An arginine juts from the start of a helix on the target, galactose-6-phosphate isomerase subunit LacA from Bacillales, offering a positive charge and a long stem to pack against. A 64-residue minibinder is modelled against this helix and the loop before it. All structures and binding effects here are computed, not measured, and may be mistaken.

Target: MKIAIGSDVNGLTLKNHLKSHLENMDYDVLNVTSNEEYDLFDAATNVSKAITDEEADRGIVIDAYGVGSSIVANKYEGIICANVADEHSAKMTVAHNNSSIITLGSEIIGEILAAKICEAFVKADYDGGRHQIRVDMVNKMC

Starting binder: RIRELYGITPDEDRIGQRLLALDQAGDTAEFDRVYRAALARIGSIRRIYTIVRAAMLEAGERWT

Computed backbone of the complex, before any changes:
Amino acid sequence: MKIAIGSDVNGLTLKNHLKSHLENMDYDVLNVTSNEEYDLFDAATNVSKAITDEEADRGIVIDAYGVGSSIVANKYEGIICANVADEHSAKMTVAHNNSSIITLGSEIIGEILAAKICEAFVKADYDGGRHQIRVDMVNKMC
Amino acid sequence: RIRELYGITPDEDRIGQRLLALDQAGDTAEFDRVYRAALARIGSIRRIYTIVRAAMLEAGERWT
């Protein structure tokens, strides 16, 4: 599984921590915001494009609060993204919504919780079944 | 009744009951096959969503 990760300047420290954490778990992690001049729009765009271009399977975007990045990511066709602040939401947004991207707020959560959230996100599997009907409805919106 | 509230036809009710049963059985491959066939006939994803939701509500199940 390949993971794209990006951030604005506010998420830079947390992004670097999470990239190392996931690499220590043997994930292939692509940093799509390699300089400090990316804003949340660019970060969410670059992660979303990595998913739609099939360069990554899942994505993580960090900004100050996570909410702006989720708004941007959800504008891309085929992207379902959730802003999350707990492990259960991270797991369930994959299992029930087939989300390919989560967003995190570096001003909302600390490094320990963020790492556990990302573990739950990358380990989760999509359940399919009845959830596919709603997923198809969402994907048809854009 | 829930089916009457949403105007569910007998054919739609059969589709909804079939999809609900497959979902409860965890047969996601057959669920998807039946869902896609129903979509080709009905032409509306939102209508299928309503049909399955109506079946679940009548069975006392929660959509989670």
């Amino acid at each position: 599984m390949k993971i794209a990760i990006g951030s604005d300047v506010n998420g830079l420290t947390l992004k670097n921590h999470l990239k190392s954490h996931l690499e220590n778990m043997d994930y292939d992690v692509l940093n799509v915001t390699s300089n400090e001049e990316y804003d949340l729009f660019d970060a969410a765009t670059n992660v979303s494009k990595a998913i739609t271009d099939e360069e990554a399977d899942r994505g993580i975007v960090i900004d100050a609060y996570g909410v702006g990045s989720s708004i941007v990511a959800n504008k891309y066709e085929g992207i379902i993204c959730a802003n999350v602040a707990d492990e259960h939401s991270a797991k369930m947004t994959v299992a029930h919504n087939n989300s390919s991207i989560i967003t995190l707020g570096s001003e909302i959560i600390g490094e320990i919780l963020a790492a556990k959230i990302c573990e739950a996100f990358v380990k989760a599997d999509y359940d399919g079944g009845r959830h596919q009907i709603r997923v198809d409805m969402v994907n048809k919106m854009c | 009744r829930i089916r009457e509230l949403y105007g569910i036809t007998p054919d739609e009710d059969r589709i909804g009951q079939r999809l609900l049963a497959l979902d409860q059985a965890g047969d996601t491959a057959e669920f998807d096959r039946v869902y896609r066939a129903a979509l080709a006939r009905i032409g509306s994803i939102r209508r299928i969503y309503t049909i399955v939701r109506a079946a679940m509500l009548e069975a006392g199940e929660r959509w989670t």

The arginine is Arg130. Residues numbered 96 and above are the target's; all others are the binder's. Each mutant is made from the running best and compared with it.

Q: What does leucine do in place of Tyr35? This helix 3 tyrosine packs against Gln132, Ile133 and Asp136, and hydrogen-bonds to Asp136.

A: It is expected to reduce affinity sharply, and no reliable pose emerges. Leucine probably lacks the reach, and certainly the hydroxyl, to do the tyrosine's job.

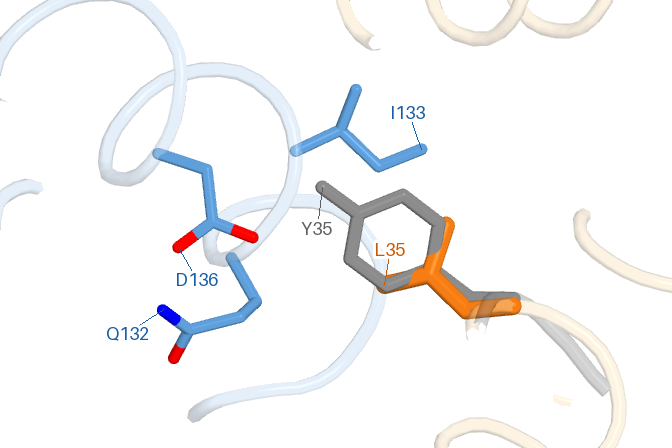
Leucine in place of Tyr35, overlaid on the earlier pose near Gln132, Ile133 and Asp136, with the old side chain gray, the new orange and target residues blue. In every panel, a dashed line is a polar contact in that particular model; a bond that most other predictions lack is treated as absent in the text.

Q: How about arginine in place of Ile45, which rests on Asp136 and Met137 from helix 4?

A: The replacement is predicted to be neutral and is not kept. Arginine retains that packing and reaches Lys140, while Tyr49 gains contact with Arg134. Repulsion from Lys140 may cancel those gains.

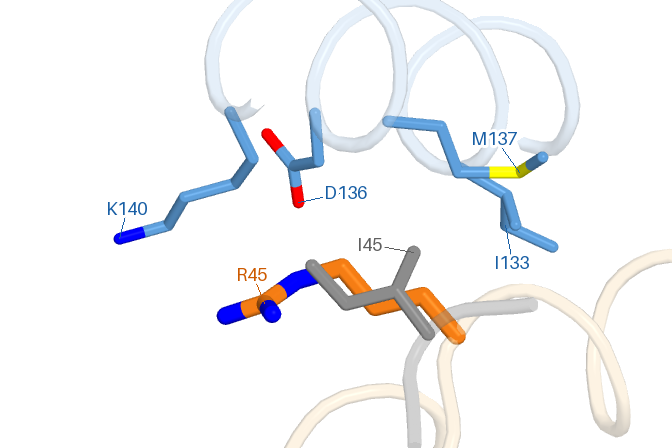
Arginine in place of Ile45, with Ile133, Asp136, Met137 and Lys140.

Q: Consider lysine in place of Tyr35, threonine in place of Arg36 and glycine in place of Trp63. Tyr35 hydrogen-bonds to Asp136, Arg36 forms a salt bridge with it, and Trp63, in the tail, lies against Arg130. What follows?

A: This mutant is predicted to diminish binding greatly, and its placement is uncertain. Losing both rings and the salt bridge could explain it.

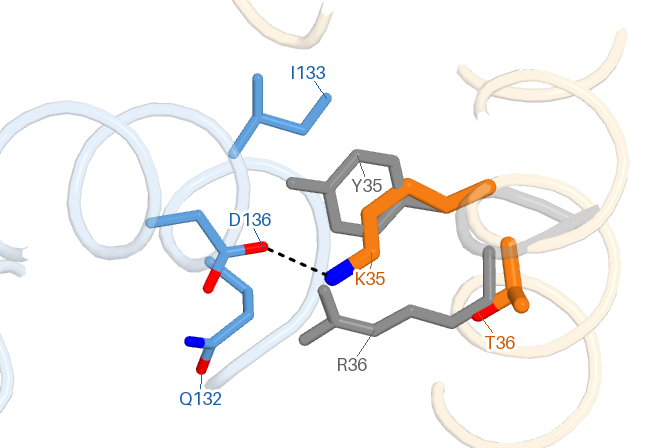
Lysine in place of Tyr35 and threonine in place of Arg36, with Gln132, Ile133 and Asp136.

Q: What about tyrosine in place of Asp23, glutamine in place of both Arg36 and Arg46, and arginine in place of Tyr49? Asp23, on helix 2, pairs with Arg130's charge and hydrogen-bonds to its backbone. Arg36 pairs with Asp136, while on helix 4 Arg46 touches Met137 and Tyr49 covers Ile133 and Met137.

A: The set is predicted to be strongly deleterious, with no dependable pose. It removes charge pairs and puts a charge over hydrophobic surface, and any of these could be responsible.

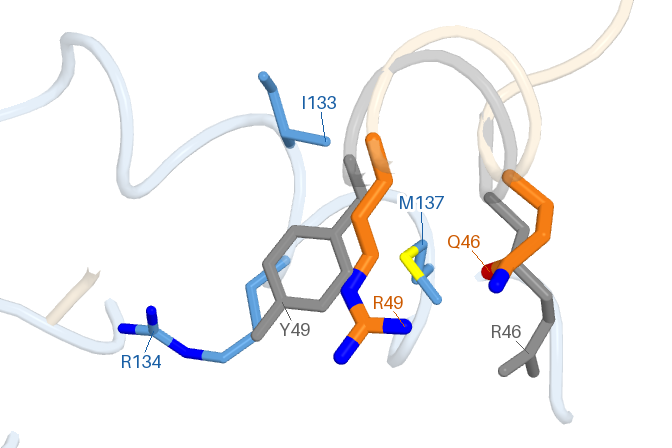
Arginine in place of Tyr49 and glutamine in place of Arg46, with Ile133, Arg134 and Met137.

Q: What comes of arginine in place of Gly26, a loop residue with no steady target contact?

A: It is expected to enhance affinity, making this the running best. Arg26 hydrogen-bonds to the backbone of Asp127, and Trp63 gains contacts with Ile133 and Arg134. The long side chain seems to extend the interface onto the target's loop.

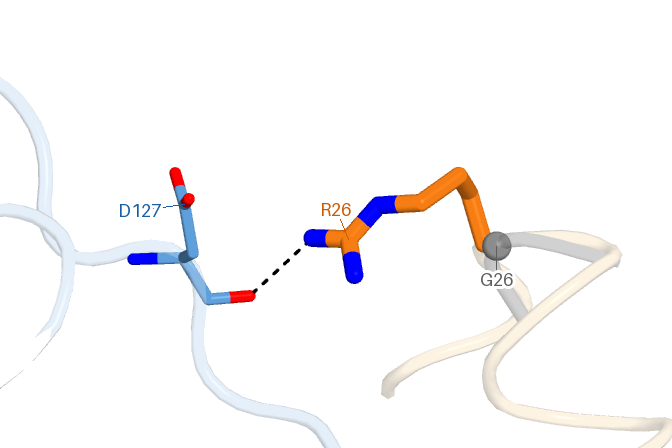
Arginine in place of Gly26, with Asp127.

Q: Take serine in place of Asp23, tyrosine in place of Phe31 and aspartate in place of Met56. All three originals touch Arg130, and Phe31, on helix 3, also covers Gly129 and Ile133. How does this fare?

A: It is predicted to diminish binding severely, and no convincing complex forms. The likely trouble is losing Asp23's charge while making nonpolar contacts more polar.

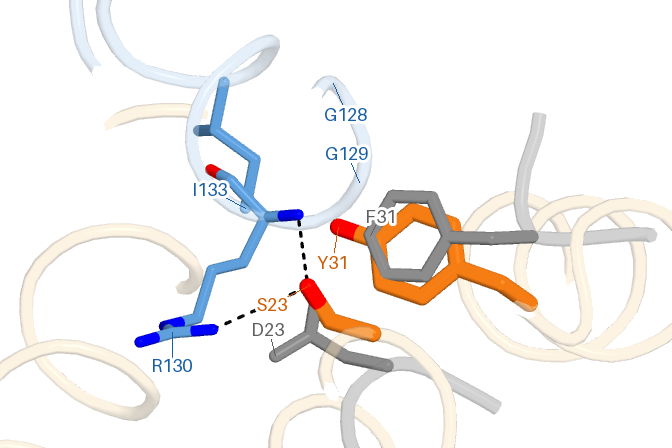
Tyrosine in place of Phe31 and serine in place of Asp23, with Gly128, Gly129, Arg130 and Ile133.

Q: What happens with leucine in place of Ile8, serine in place of Asp11, glutamate in place of Arg46 and tyrosine in place of Trp63? The first two make no lasting target contact, Arg46 grazes Met137, and Trp63 lies against Arg130, Ile133 and Arg134.

A: The mutant is predicted to boost binding, and all four replacements join the running best. Glu46 forms a salt bridge with Lys140, Tyr63 hydrogen-bonds to Arg130's backbone, and Thr64's backbone bonds to Arg134. Leu8 and Ser11 stay clear of the target. The charge reversal and new hydroxyl are plausible causes, though neither is tested alone.

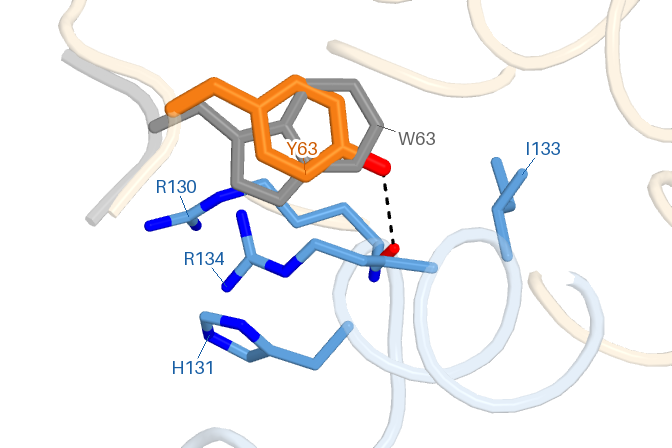
Tyrosine in place of Trp63, with Arg130, His131, Ile133 and Arg134.

Q: What is the effect of valine in place of Asp23, the salt-bridge and hydrogen-bond partner of Arg130?

A: This is expected to reduce affinity greatly. Valine only brushes Arg130, and Thr28's new contact with Gly129 apparently cannot compensate. The carboxylate looks central to holding the arginine.

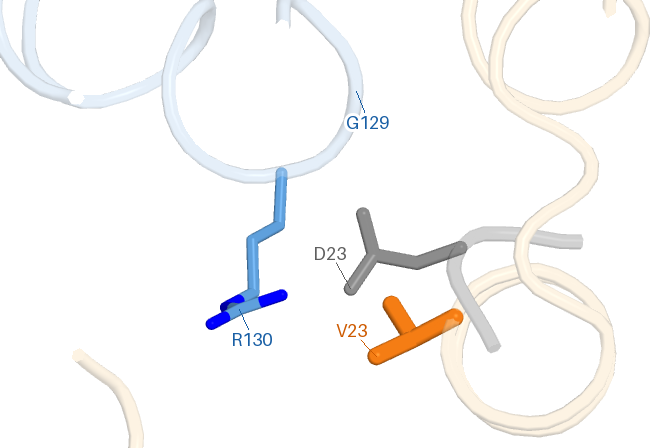
Valine in place of Asp23, with Gly129 and Arg130.

Q: And glycine in place of Tyr49, whose ring spans Ile133, Arg134 and Met137?

A: The replacement is predicted to be deleterious. Glycine hardly reaches Ile133, and Tyr63 loses its hydrogen bond to Arg130's backbone. The hydrophobic patch is probably left exposed, and glycine may also loosen helix 4.

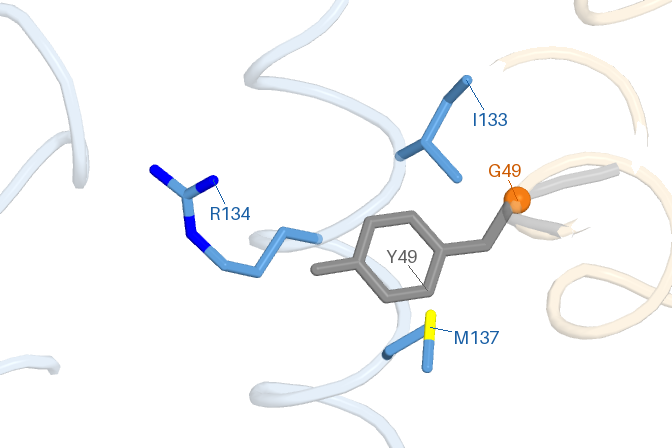
Glycine in place of Tyr49, with Ile133, Arg134 and Met137.

Q: Suppose the binder has tyrosine in place of Arg26, asparagine in place of Asp32, leucine in place of Tyr49 and glutamine in place of Thr64. Here Arg26 grazes Asp127, Asp32 grazes Gln132, Tyr49 spans Ile133, Arg134 and Met137, and Thr64's backbone bonds to His96 and Arg134. What then?

A: Together they are predicted to diminish binding substantially. Leu49 reaches only Ile133, Tyr26 makes no steady contact, Gln64 loses the backbone bonds, and Met56 and Tyr63 stop packing on Arg130. Thinner coverage is the likely cause.

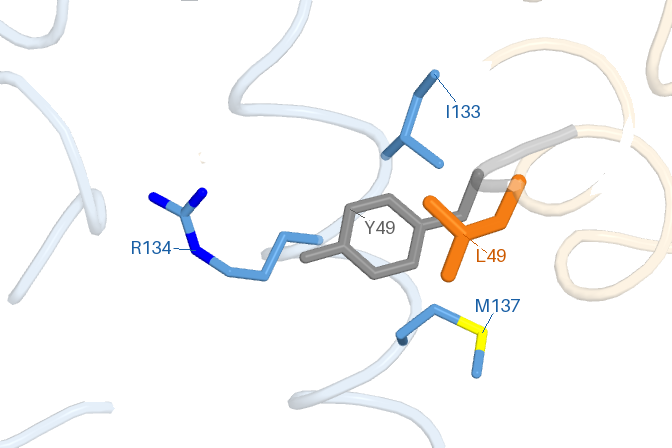
Leucine in place of Tyr49, with Ile133, Arg134 and Met137.

Q: What does glutamine in place of Thr64 do alone, given the threonine's backbone bonds to His96 and Arg134?

A: It is predicted to be roughly neutral and is set aside. Gln64 touches the target only lightly, but Tyr63's backbone gains a bond to Arg130, perhaps an even trade. The previous mutant's drop therefore probably involves its other replacements.

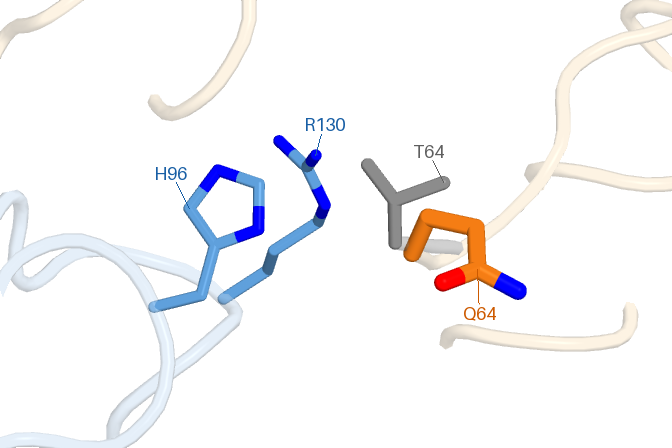
Glutamine in place of Thr64, with His96 and Arg130.

Q: How do valine in place of Ile45, leucine in place of Glu61 and glutamine in place of Thr64 combine? Ile45 rests on Asp136 and Met137, Glu61 has no steady target contact, and Thr64's backbone bonds to His96 and Arg134.

A: They are expected to enhance affinity, and all carry into the running best. Val45 packs against Ile133, Met137 and Lys140, Leu61 stays off the target, and the backbones of Tyr63 and Gln64 bond to Arg130 and Arg134 respectively. Valine may fit more snugly, but the credit cannot be assigned.

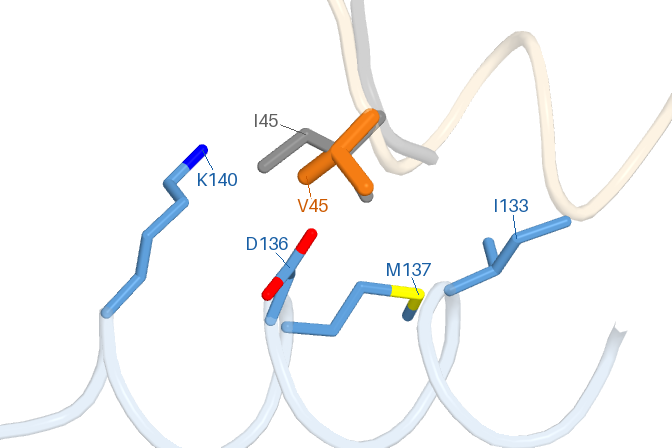
Valine in place of Ile45, with Ile133, Asp136, Met137 and Lys140.

Q: What results from alanine in place of Asp23, arginine in place of Phe31, tyrosine in place of Arg36 and leucine in place of Val52? Asp23 and Arg36 pair with Arg130 and Asp136, while Phe31 and helix 4's Val52 both touch Ile133.

A: The combination is predicted to be highly deleterious, leaving no trustworthy pose. Neither charge pair can form, and Arg31 may repel Arg130.

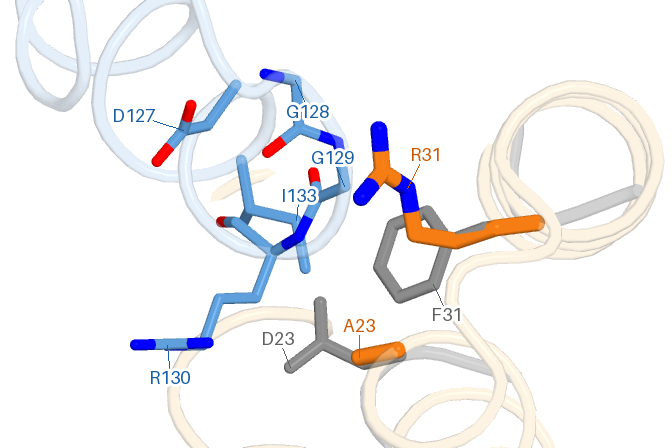
Arginine in place of Phe31 and alanine in place of Asp23, overlaid on the earlier pose near Asp127, Gly129, Arg130 and Ile133.

Q: What about tyrosine in place of Phe31, histidine in place of Arg36, methionine in place of Val52 and tyrosine in place of Gln64? Phe31 and Val52 touch Ile133, Arg36 pairs with Asp136, and Gln64's backbone bonds to Arg134.

A: This mutant is expected to reduce affinity markedly. Met52 still meets Ile133, but Tyr31 slips off it, His36 loses Asp136, and Tyr64 merely skims the target. Weaker anchoring of helix 3 may be to blame.

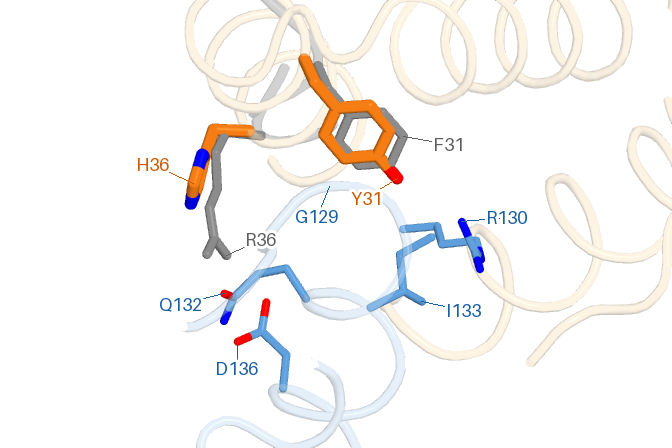
Tyrosine in place of Phe31 and histidine in place of Arg36, with Gly129, Arg130, Gln132, Ile133 and Asp136.

Q: Consider alanine in place of Arg36, lysine in place of Tyr49, leucine in place of Met56 and asparagine in place of Gln64. The originals engage Asp136; Ile133, Arg134 and Met137; Arg130; and Arg134, respectively. What is the result?

A: They are predicted to diminish binding greatly. Asn64 gains hydrogen bonds to Arg130 and His131, but the Asp136 salt bridge disappears, Lys49 makes no bond to Arg134, and Leu56 scarcely reaches Arg130. New bonds at the tail seem unable to offset those losses.

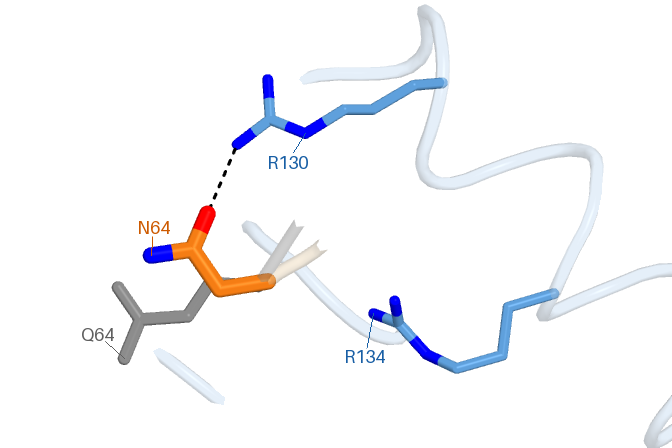
Asparagine in place of Gln64, with Arg130 and Arg134.

Q: How does the binder fare with proline in place of Val45, leucine in place of both Glu46 and Met56, and tryptophan in place of Tyr63? Val45 packs on Ile133, Met137 and Lys140, Glu46 pairs with Lys140, Met56 lies against Arg130, and Tyr63 hydrogen-bonds to Arg130.

A: The set is predicted to be severely deleterious. Pro45 shifts toward Asp136, Leu46 cannot pair with Lys140, Leu56 leaves Arg130, and Trp63 packs without hydrogen bonding. These losses probably add up, and proline may also disturb helix 4.

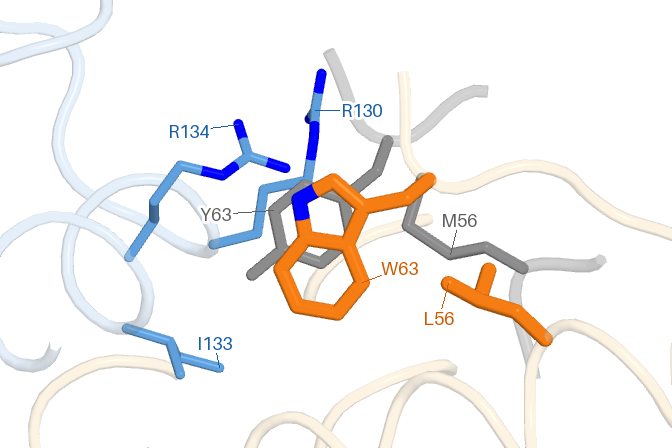
Tryptophan in place of Tyr63 and leucine in place of Met56, with Arg130, Ile133 and Arg134.

Q: What follows from tyrosine in place of Asp23, isoleucine in place of Arg26, glycine in place of Asp32 and valine in place of Arg36? The originals pair with Arg130, bond to Asp127, graze Gln132 and pair with Asp136, in that order.

A: They are expected to reduce affinity steeply. Tyr23 still touches Arg130 and Thr28 reaches Asp127 and Gly129, but the other three new residues lose contact, as do Val52 and Met56. The missing salt bridges are a likely cause.

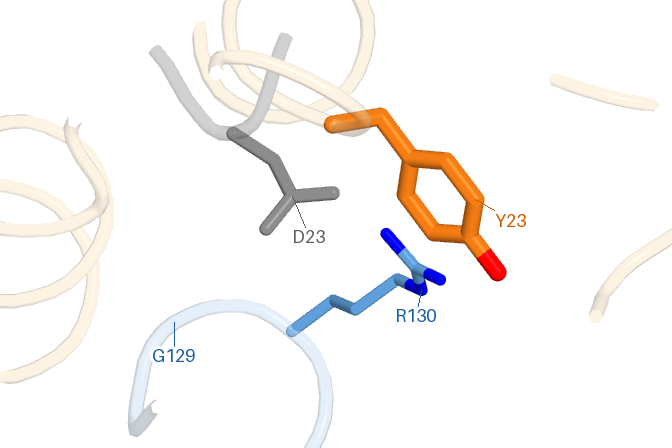
Tyrosine in place of Asp23, with Gly129 and Arg130.

The best design overall carries Leu8, Ser11, Arg26, Val45, Glu46, Leu61, Tyr63 and Gln64. It is predicted to bind far better than the start, with a confidently modelled interface.

Final binder: RIRELYGLTPSEDRIGQRLLALDQARDTAEFDRVYRAALARIGSVERIYTIVRAAMLEAGLRYQ

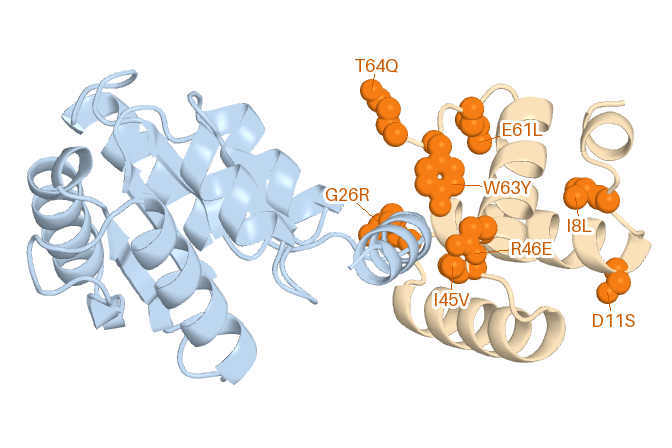
The final complex, with the target pale blue, the binder pale orange and side chains that differ from the start as orange spheres.

The predictions favor surrounding the target's Arg130 with an aspartate at binder position 23 and packing from Phe31, Met56 and Tyr63. Along the target's Ile133 and Met137, they favor tyrosine at 49 and compact hydrophobic residues at 45 and 52. Asp136 suits tyrosine at 35 and arginine at 36, Lys140 suits glutamate at 46, and Asp127's backbone suits a long hydrogen-bond donor at 26. Position 64 takes threonine or glutamine, apparently working mainly through its backbone.

The clearest things to avoid, each supported by a single replacement, are losing the acid at 23 and giving up the tyrosines at 35 or 49. Every mutant lacking Arg36 or Phe31 is also predicted to bind much worse, although those always include other replacements.